Biochemist: How does a nanobody grip a site that mixes an exposed loop, charged strands and a partly greasy helix? The target is an ArnR1-like winged helix-turn-helix domain-containing protein from the TACK group.

Target sequence: MSVLMDAHLRILRRLERAGPEGVVASELIPDRVAREFVLKYLASKGLIVRRRKFRGERVFITTKGLVLLRDYGDGVT

Starting nanobody: QVQLVESGGGLVQAGGSLRLSCAASGFLSDDTVMAWYRQAPGKEREWVAAIWLRTSIPRYADSVKGRFTISRDNAKNTVYLQMNSLKPEDTAVYYCNVRDADSASDDDDYWGQGTQVTVSA

The two are predicted to dock like this:
Amino acid sequence: MSVLMDAHLRILRRLERAGPEGVVASELIPDRVAREFVLKYLASKGLIVRRRKFRGERVFITTKGLVLLRDYGDGVT
Amino acid sequence: QVQLVESGGGLVQAGGSLRLSCAASGFLSDDTVMAWYRQAPGKEREWVAAIWLRTSIPRYADSVKGRFTISRDNAKNTVYLQMNSLKPEDTAVYYCNVRDADSASDDDDYWGQGTQVTVSA
Repeated sequence: MSVLMDAHLRILRRLERAGPEGVVASELIPDRVAREFVLKYLASKGLIVRRRKFRGERVFITTKGLVLLRDYGDGVT
Repeated sequence: QVQLVESGGGLVQAGGSLRLSCAASGFLSDDTVMAWYRQAPGKEREWVAAIWLRTSIPRYADSVKGRFTISRDNAKNTVYLQMNSLKPEDTAVYYCNVRDADSASDDDDYWGQGTQVTVSA
């Protein structure tokens, strides 16, 4: 998958580092317009899932997202 | 349907060790994240350690890194939490959790009943 930007990879790595709780969407990407644009794109590629809770939206990396990070070399070893 | 049963909790002195087990009944796909959470009296539940089954890569909360190790039995639907160098602040009910990493819904999230860990000073 060669269509990802460095910014997308940084978001995925942060989600991986956050563990199973994911990250609150506004903490992940503070700007509302950029947040919706980026998260919608990543979700459309199956790289994240978005879950809405009382404390706001949380974002989680998917299995496909984890495999993609490994293929970009950060999880090979 | 998946049911989770934790075991291995108990009372231990500070500096001691315990090994928790979480056995899952039913099928777990490789898309599963198995995790340990804990909740102390008067506090919110917090995650402790997790393992993504497809990659087997473990992740830990900062408060337990270097002291706790999560692992899985390759032949079983079982994960373990080896807890070393225990401190009184580790006192909590420890819960096992499974989640489908690819699901936007929490309908398929499962929790165990919890096992008490008490660390005396």

Structural biologist: It must cover the target's G19-P20 loop and helical T63 and L66 while accommodating positively charged R51 and K53. Numbering runs sequentially along each chain, without an antibody scheme. All structures and outcomes here are computed predictions, unchecked by experiment. Each candidate is compared with its parent, the best design so far.

Biochemist: Take R99->G with D102->E in CDR3. R99 lies against the target's R51 and F60, and D102 hydrogen-bonds to its T63. Is binding better or worse?

Structural biologist: Far worse, by prediction, with no reliable pose. Glycine may remove useful packing, or glutamate may overreach T63.

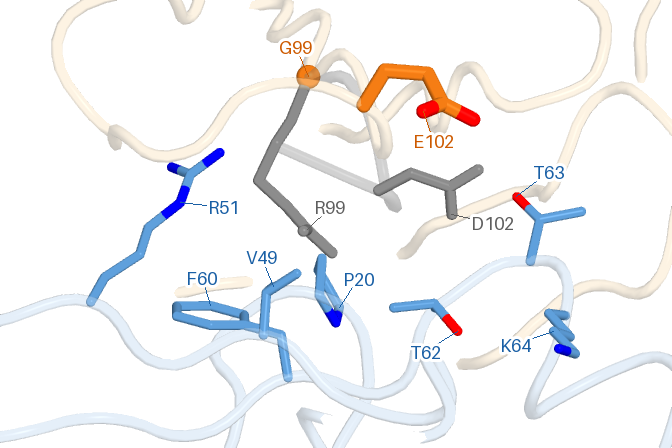
R99->G and D102->E overlaid on the parent's pose near target R51, F60 and T63, with old side chains gray, new ones orange and target residues blue. Only one of the repeated predictions is pictured each time, with dashes for its possible hydrogen bonds; the discussion ignores those that don't recur across predictions.

Biochemist: A35 in CDR1 touches the target's P20, and W52 in CDR2 covers its G19 and L66. Are A35->L and W52->S tolerated?

Structural biologist: No, predicted affinity falls sharply, and the placement becomes uncertain. Leucine could crowd the proline, while serine gives up a broad aromatic surface.

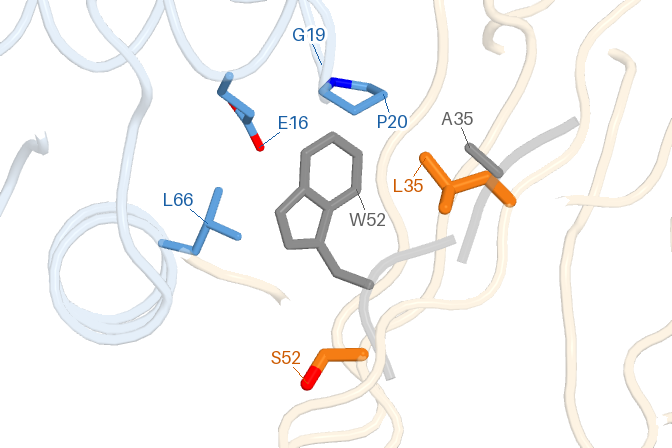
A35->L and W52->S near target G19, P20 and L66.

Biochemist: L53 in CDR2 has no consistent target contact. Does L53->T represent an improvement?

Structural biologist: Yes, a predicted improvement, and it becomes the parent. T53 makes no consistent contact either, so any effect is presumably indirect. The binder's R99 gains a hydrogen bond to the target's P20 backbone and stops packing against R51.

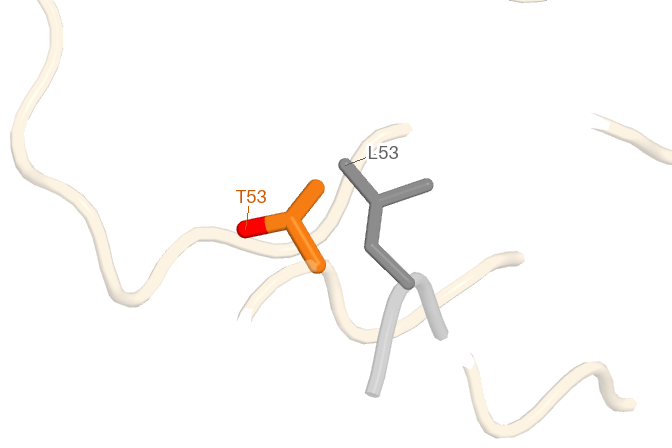
L53->T, with no target residue close enough to draw.

Biochemist: In CDR3, A101 grazes target residues I61 to T63, and D109 forms a salt bridge with R51. Does A101->I with D109->Y improve on the parent?

Structural biologist: No, it's a large predicted step backward, without a credible pose. Tyrosine cannot balance the arginine's charge, and branched isoleucine may fit poorly.

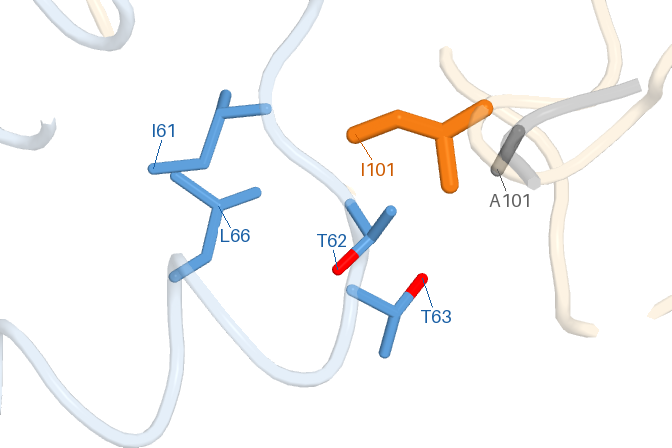
A101->I near target I61, T62 and T63.

Biochemist: W52 now rests on the target's T63 and L66. Would you expect W52->L to loosen the hold?

Structural biologist: Yes, the modelled hold loosens. Leucine reaches both residues, but the binder's R99 leaves F60 and its R59 loses a salt bridge to E16. The larger ring may help position the surrounding interface.

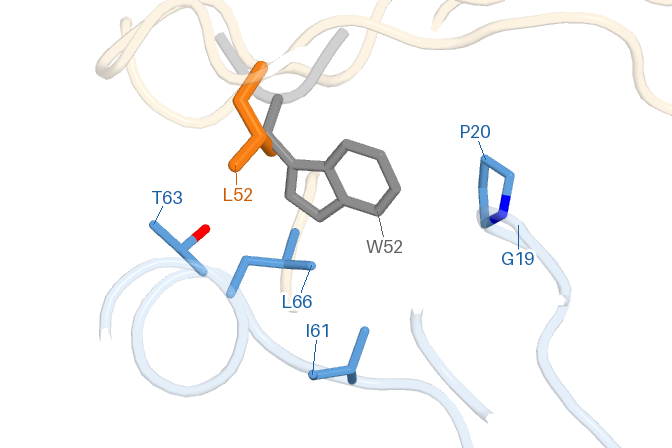
W52->L near target P20, T63 and L66.

Biochemist: Consider A35->M, D100->W and S105->Q. A35 meets the target's P20; in CDR3, D100 brushes R51 and S105 makes a backbone hydrogen bond with it. Better or worse?

Structural biologist: Much worse in the prediction, which settles on no trustworthy arrangement. All three add bulk, so crowding is plausible, though I cannot say where.

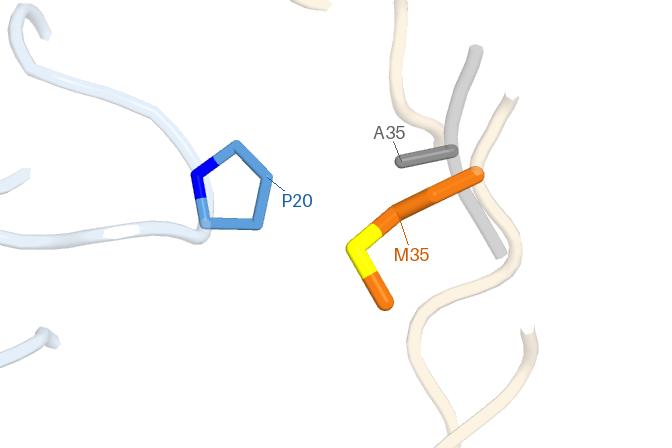
A35->M beside target P20.

Biochemist: S103 in CDR3 makes a backbone hydrogen bond with the target's R51, which D109 also engages. Is affinity preserved with S103->F and D109->Y?

Structural biologist: No, computed affinity drops. F103 settles against the target's P20, V49 and F60 and makes a backbone bond with K53, while Y109 finds no lasting partner. The new packing apparently fails to repay the lost R51 interactions.

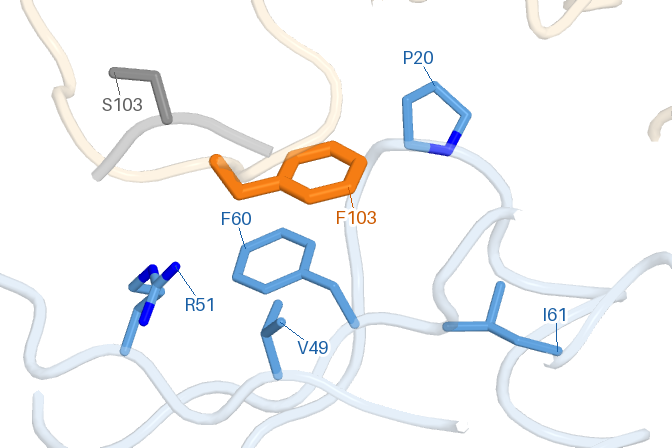
S103->F near target P20, V49 and F60, with the parent overlaid on the new pose.

Biochemist: What about S103->T, A104->W and S105->W? Both serines bond through their backbones to the target's R51, and A104 skims V49 to R51. Any improvement?

Structural biologist: No, a predicted regression. The pose shifts, with W104 against the target's G19, P20 and F60, and W105 against V49, R51 and F60. Both serines' bonds to R51 disappear, suggesting that the rings displace a useful arrangement.

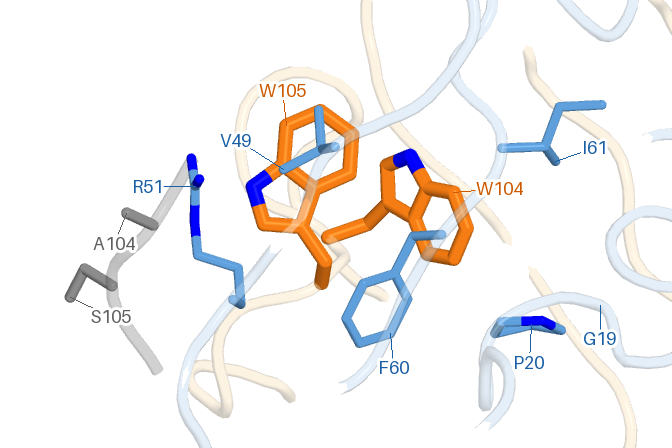
A104->W and S105->W near target P20, V49 and F60, with the parent overlaid on the new pose.

Biochemist: In CDR2, R54 has no stable contact, and T55 only just reaches the target's T63 and V67. Does R54->A with T55->L beat the parent?

Structural biologist: Yes, by a large predicted margin, and both are carried forward. L55 packs against T63, which A54 lightly touches. Leucine probably suits that threonine's methyl group, and shedding an unpaired arginine may help too; their contributions cannot be separated.

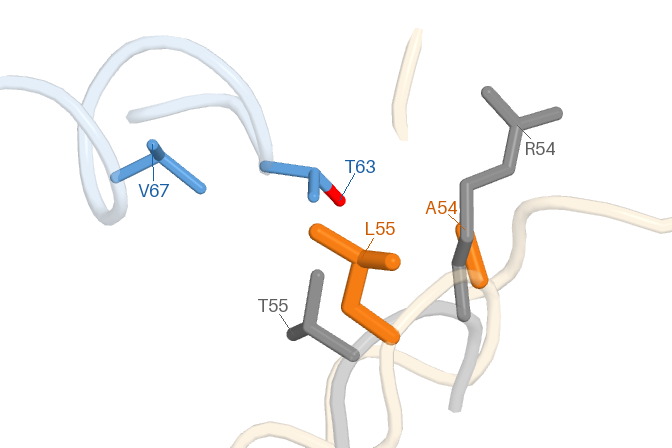
R54->A and T55->L near target T63 and V67.

Biochemist: D31 in CDR1 hydrogen-bonds to the target's T63, R99 engages P20 and F60, and D102 grazes V49 and T62. Would D31->E, R99->K and D102->S loosen the hold?

Structural biologist: Yes, the computed hold loosens greatly. E31 loses T63, K99 keeps packing but drops the hydrogen bond to P20, and S102 merely brushes R51. The binder's S105 also releases R51. Preserving charge, it seems, need not preserve hydrogen-bond geometry.

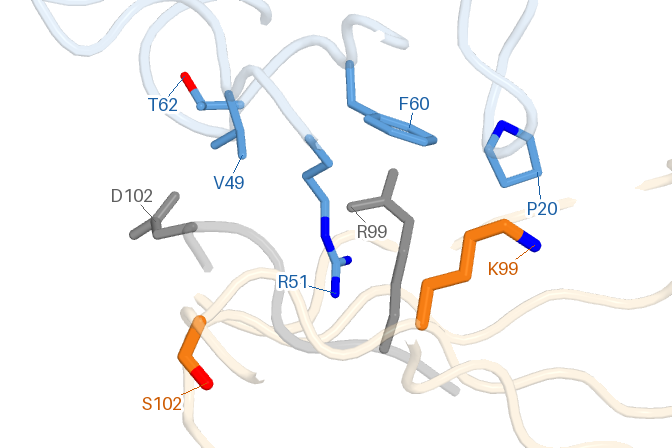
R99->K and D102->S near target P20, R51 and F60.

Biochemist: In this parent, W52 covers the target's G19 and L66 and hydrogen-bonds to the I61 backbone. Is W52->L better or worse here?

Structural biologist: Far worse, with no dependable pose predicted. Leucine lacks both the flat ring and its NH donor, which may explain why the same substitution now costs more.

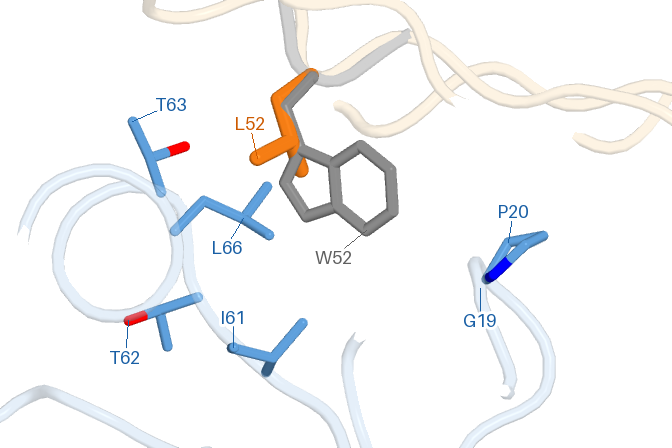
W52->L overlaid on the parent's pose near target G19, I61 and L66.

Biochemist: T32 in CDR1 has no regular contact, while A101 and D102 sit at the edge of the target's V49 and T62. Are T32->V, A101->E and D102->L tolerated?

Structural biologist: Yes, and predicted affinity even improves, making this the parent. E101 hydrogen-bonds to the side chain and backbone of the target's T63, L102 rests on T62, and V32 stays out of contact. Glutamate plausibly caps the start of that helix, where backbone NH groups need acceptors, but no substitution is tested alone.

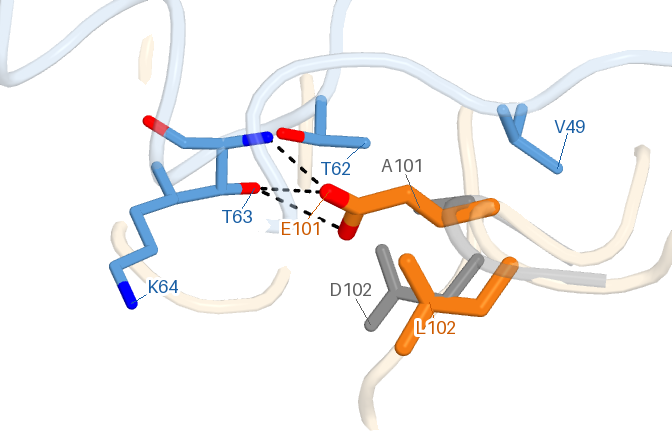
A101->E and D102->L near target T62, T63 and K64.

Biochemist: W52 now spans the target's G19, P20, I61 and L66, and S105 has its backbone bond with R51. Is W52->H with S105->E an improvement?

Structural biologist: No, a major predicted regression. H52 keeps only L66, and E105 hardly reaches R51 despite their opposite charges. Histidine's ring is probably too small to bridge loop and helix, though the lost backbone bond may also count.

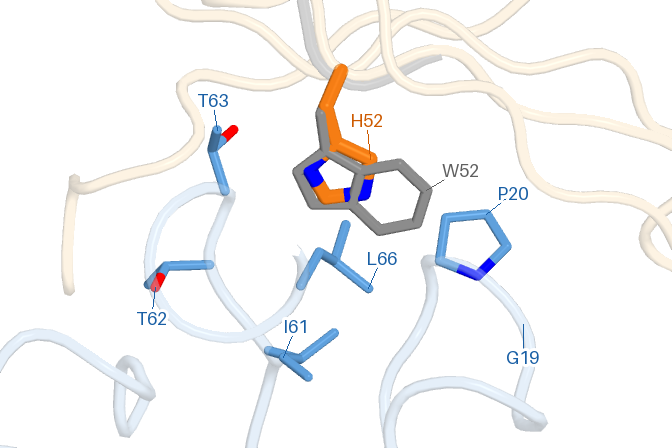
W52->H near target G19, P20, I61 and L66.

Biochemist: R59 in CDR2 lies against the target's E16 and forms a salt bridge with it. Does R59->H improve on the parent?

Structural biologist: No, the prediction puts it a step behind. H59 still touches E16 and bonds to its backbone, but the salt bridge is gone. This single substitution suggests that a long, positively charged side chain suits the spot.

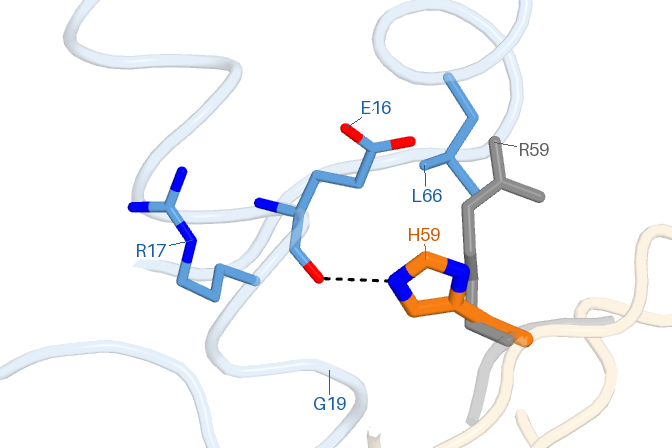
R59->H near target E16 and R17.

Biochemist: I57 in CDR2 contacts the target's L66, E101 bonds to T63, and D109 pairs with R51. Would I57->E, E101->L and D109->Y weaken the grip?

Structural biologist: Yes, the predicted grip is much weaker, and no convincing pose emerges. Each could be a mismatch: a charge beside leucine, a hydrocarbon replacing an acceptor, and a neutral ring replacing arginine's partner.

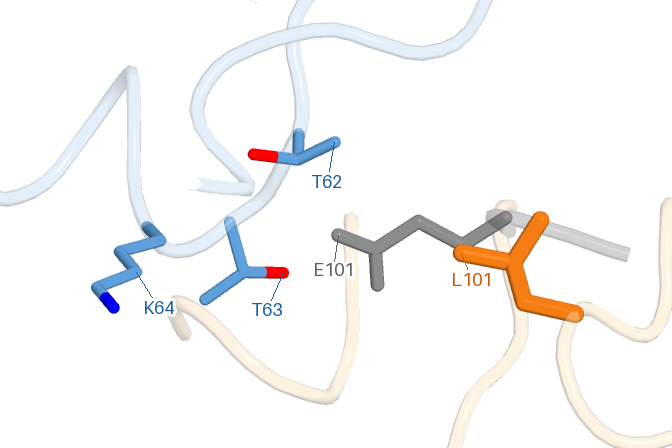
E101->L overlaid on the parent's pose near target T62, T63 and K64.

Biochemist: L55 leans on the target's T63, S103 bonds to R51, and D106 in CDR3 forms a salt bridge with K53. Do L55->G, S103->I and D106->T leave binding better or worse?

Structural biologist: Worse, according to the prediction. G55 and T106 only graze their former partners, and I103 loses steady contact. Packing, a backbone bond and a charge pair go together, so any could be responsible.

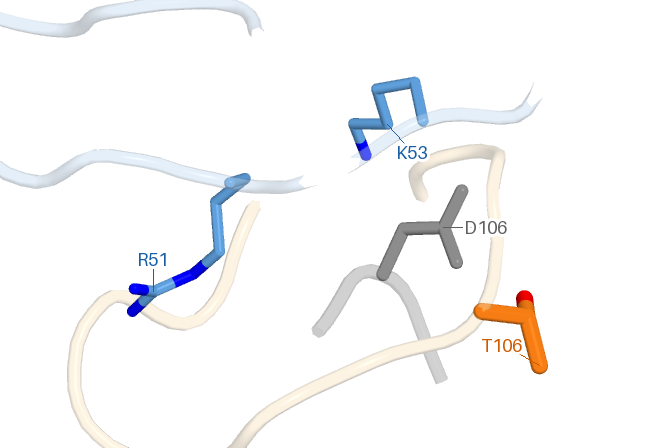
D106->T near target R51 and K53.

Biochemist: L55 and I57 cover the target's T63 and L66, while R99 engages P20 and F60 close to positively charged R51. Are L55->T, I57->V and R99->Q tolerated?

Structural biologist: No, a great deal of predicted affinity is lost. T55 keeps T63, but V57 scarcely reaches L66. Q99 hydrogen-bonds to P20 and R51 yet leaves F60. Reduced packing may outweigh any relief from charge repulsion.

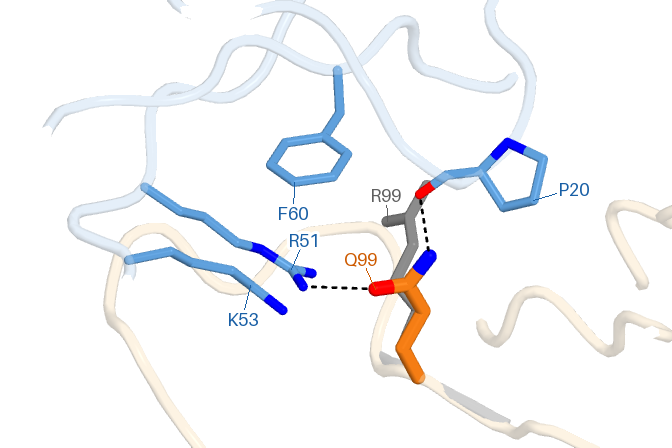
R99->Q near target P20, R51 and F60.

Biochemist: Take L55->D, R99->K and D100->E. L55 contacts the target's T63, R99 contacts P20 and F60, and D100 has a backbone bond with R51. Does binding improve?

Structural biologist: No, predicted binding regresses. D55 trades T63 for a salt bridge with the target's R70, K99 keeps the P20 bond but exchanges F60 for R51, and E100 retains its backbone bond. The binder's S105 lets go of R51. The new charge pair apparently cannot cover those losses.

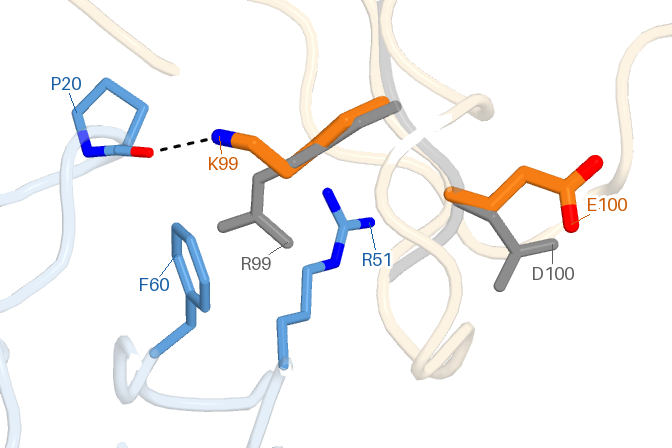
R99->K and D100->E near target P20, R51 and F60.

Biochemist: Which design comes out best overall?

Structural biologist: The one carrying T32->V, L53->T, R54->A, T55->L, A101->E and D102->L. It is predicted to bind far better than the start, with a confidently modelled interface.

Its sequence: QVQLVESGGGLVQAGGSLRLSCAASGFLSDDVVMAWYRQAPGKEREWVAAIWTALSIPRYADSVKGRFTISRDNAKNTVYLQMNSLKPEDTAVYYCNVRDELSASDDDDYWGQGTQVTVSA

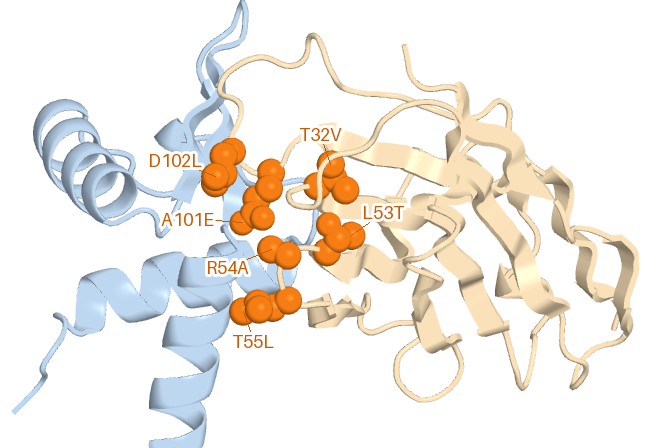
The whole final complex, with the target pale blue, the binder pale orange and side chains that differ from the start as orange spheres.

Biochemist: So what does this target want from a binder?

Structural biologist: The predictions favor enclosing the target's P20 loop with small A35 and A50 and aromatic Y37, W47 and W52. The clearest evidence is for tryptophan at 52, which reaches from that loop to L66 and bonds to the I61 backbone, and for arginine at 59, opposite E16.

The remaining preferences are less certain, because those substitutions come in groups. The target's T62, T63 and L66 appear to suit the binder's nonpolar A54, L55, I57 and L102, with E101 accepting hydrogen bonds from T63. On the strand side, the predictions favor keeping R99 against F60, the backbone bonds from D100, S103 and S105 to R51, and acidic D106 and D109 opposite K53 and R51.

They argue against shrinking the binder's W52, enlarging A35, removing those salt bridges, or putting bulky rings at positions 103 to 105, where new packing comes at the expense of existing backbone bonds.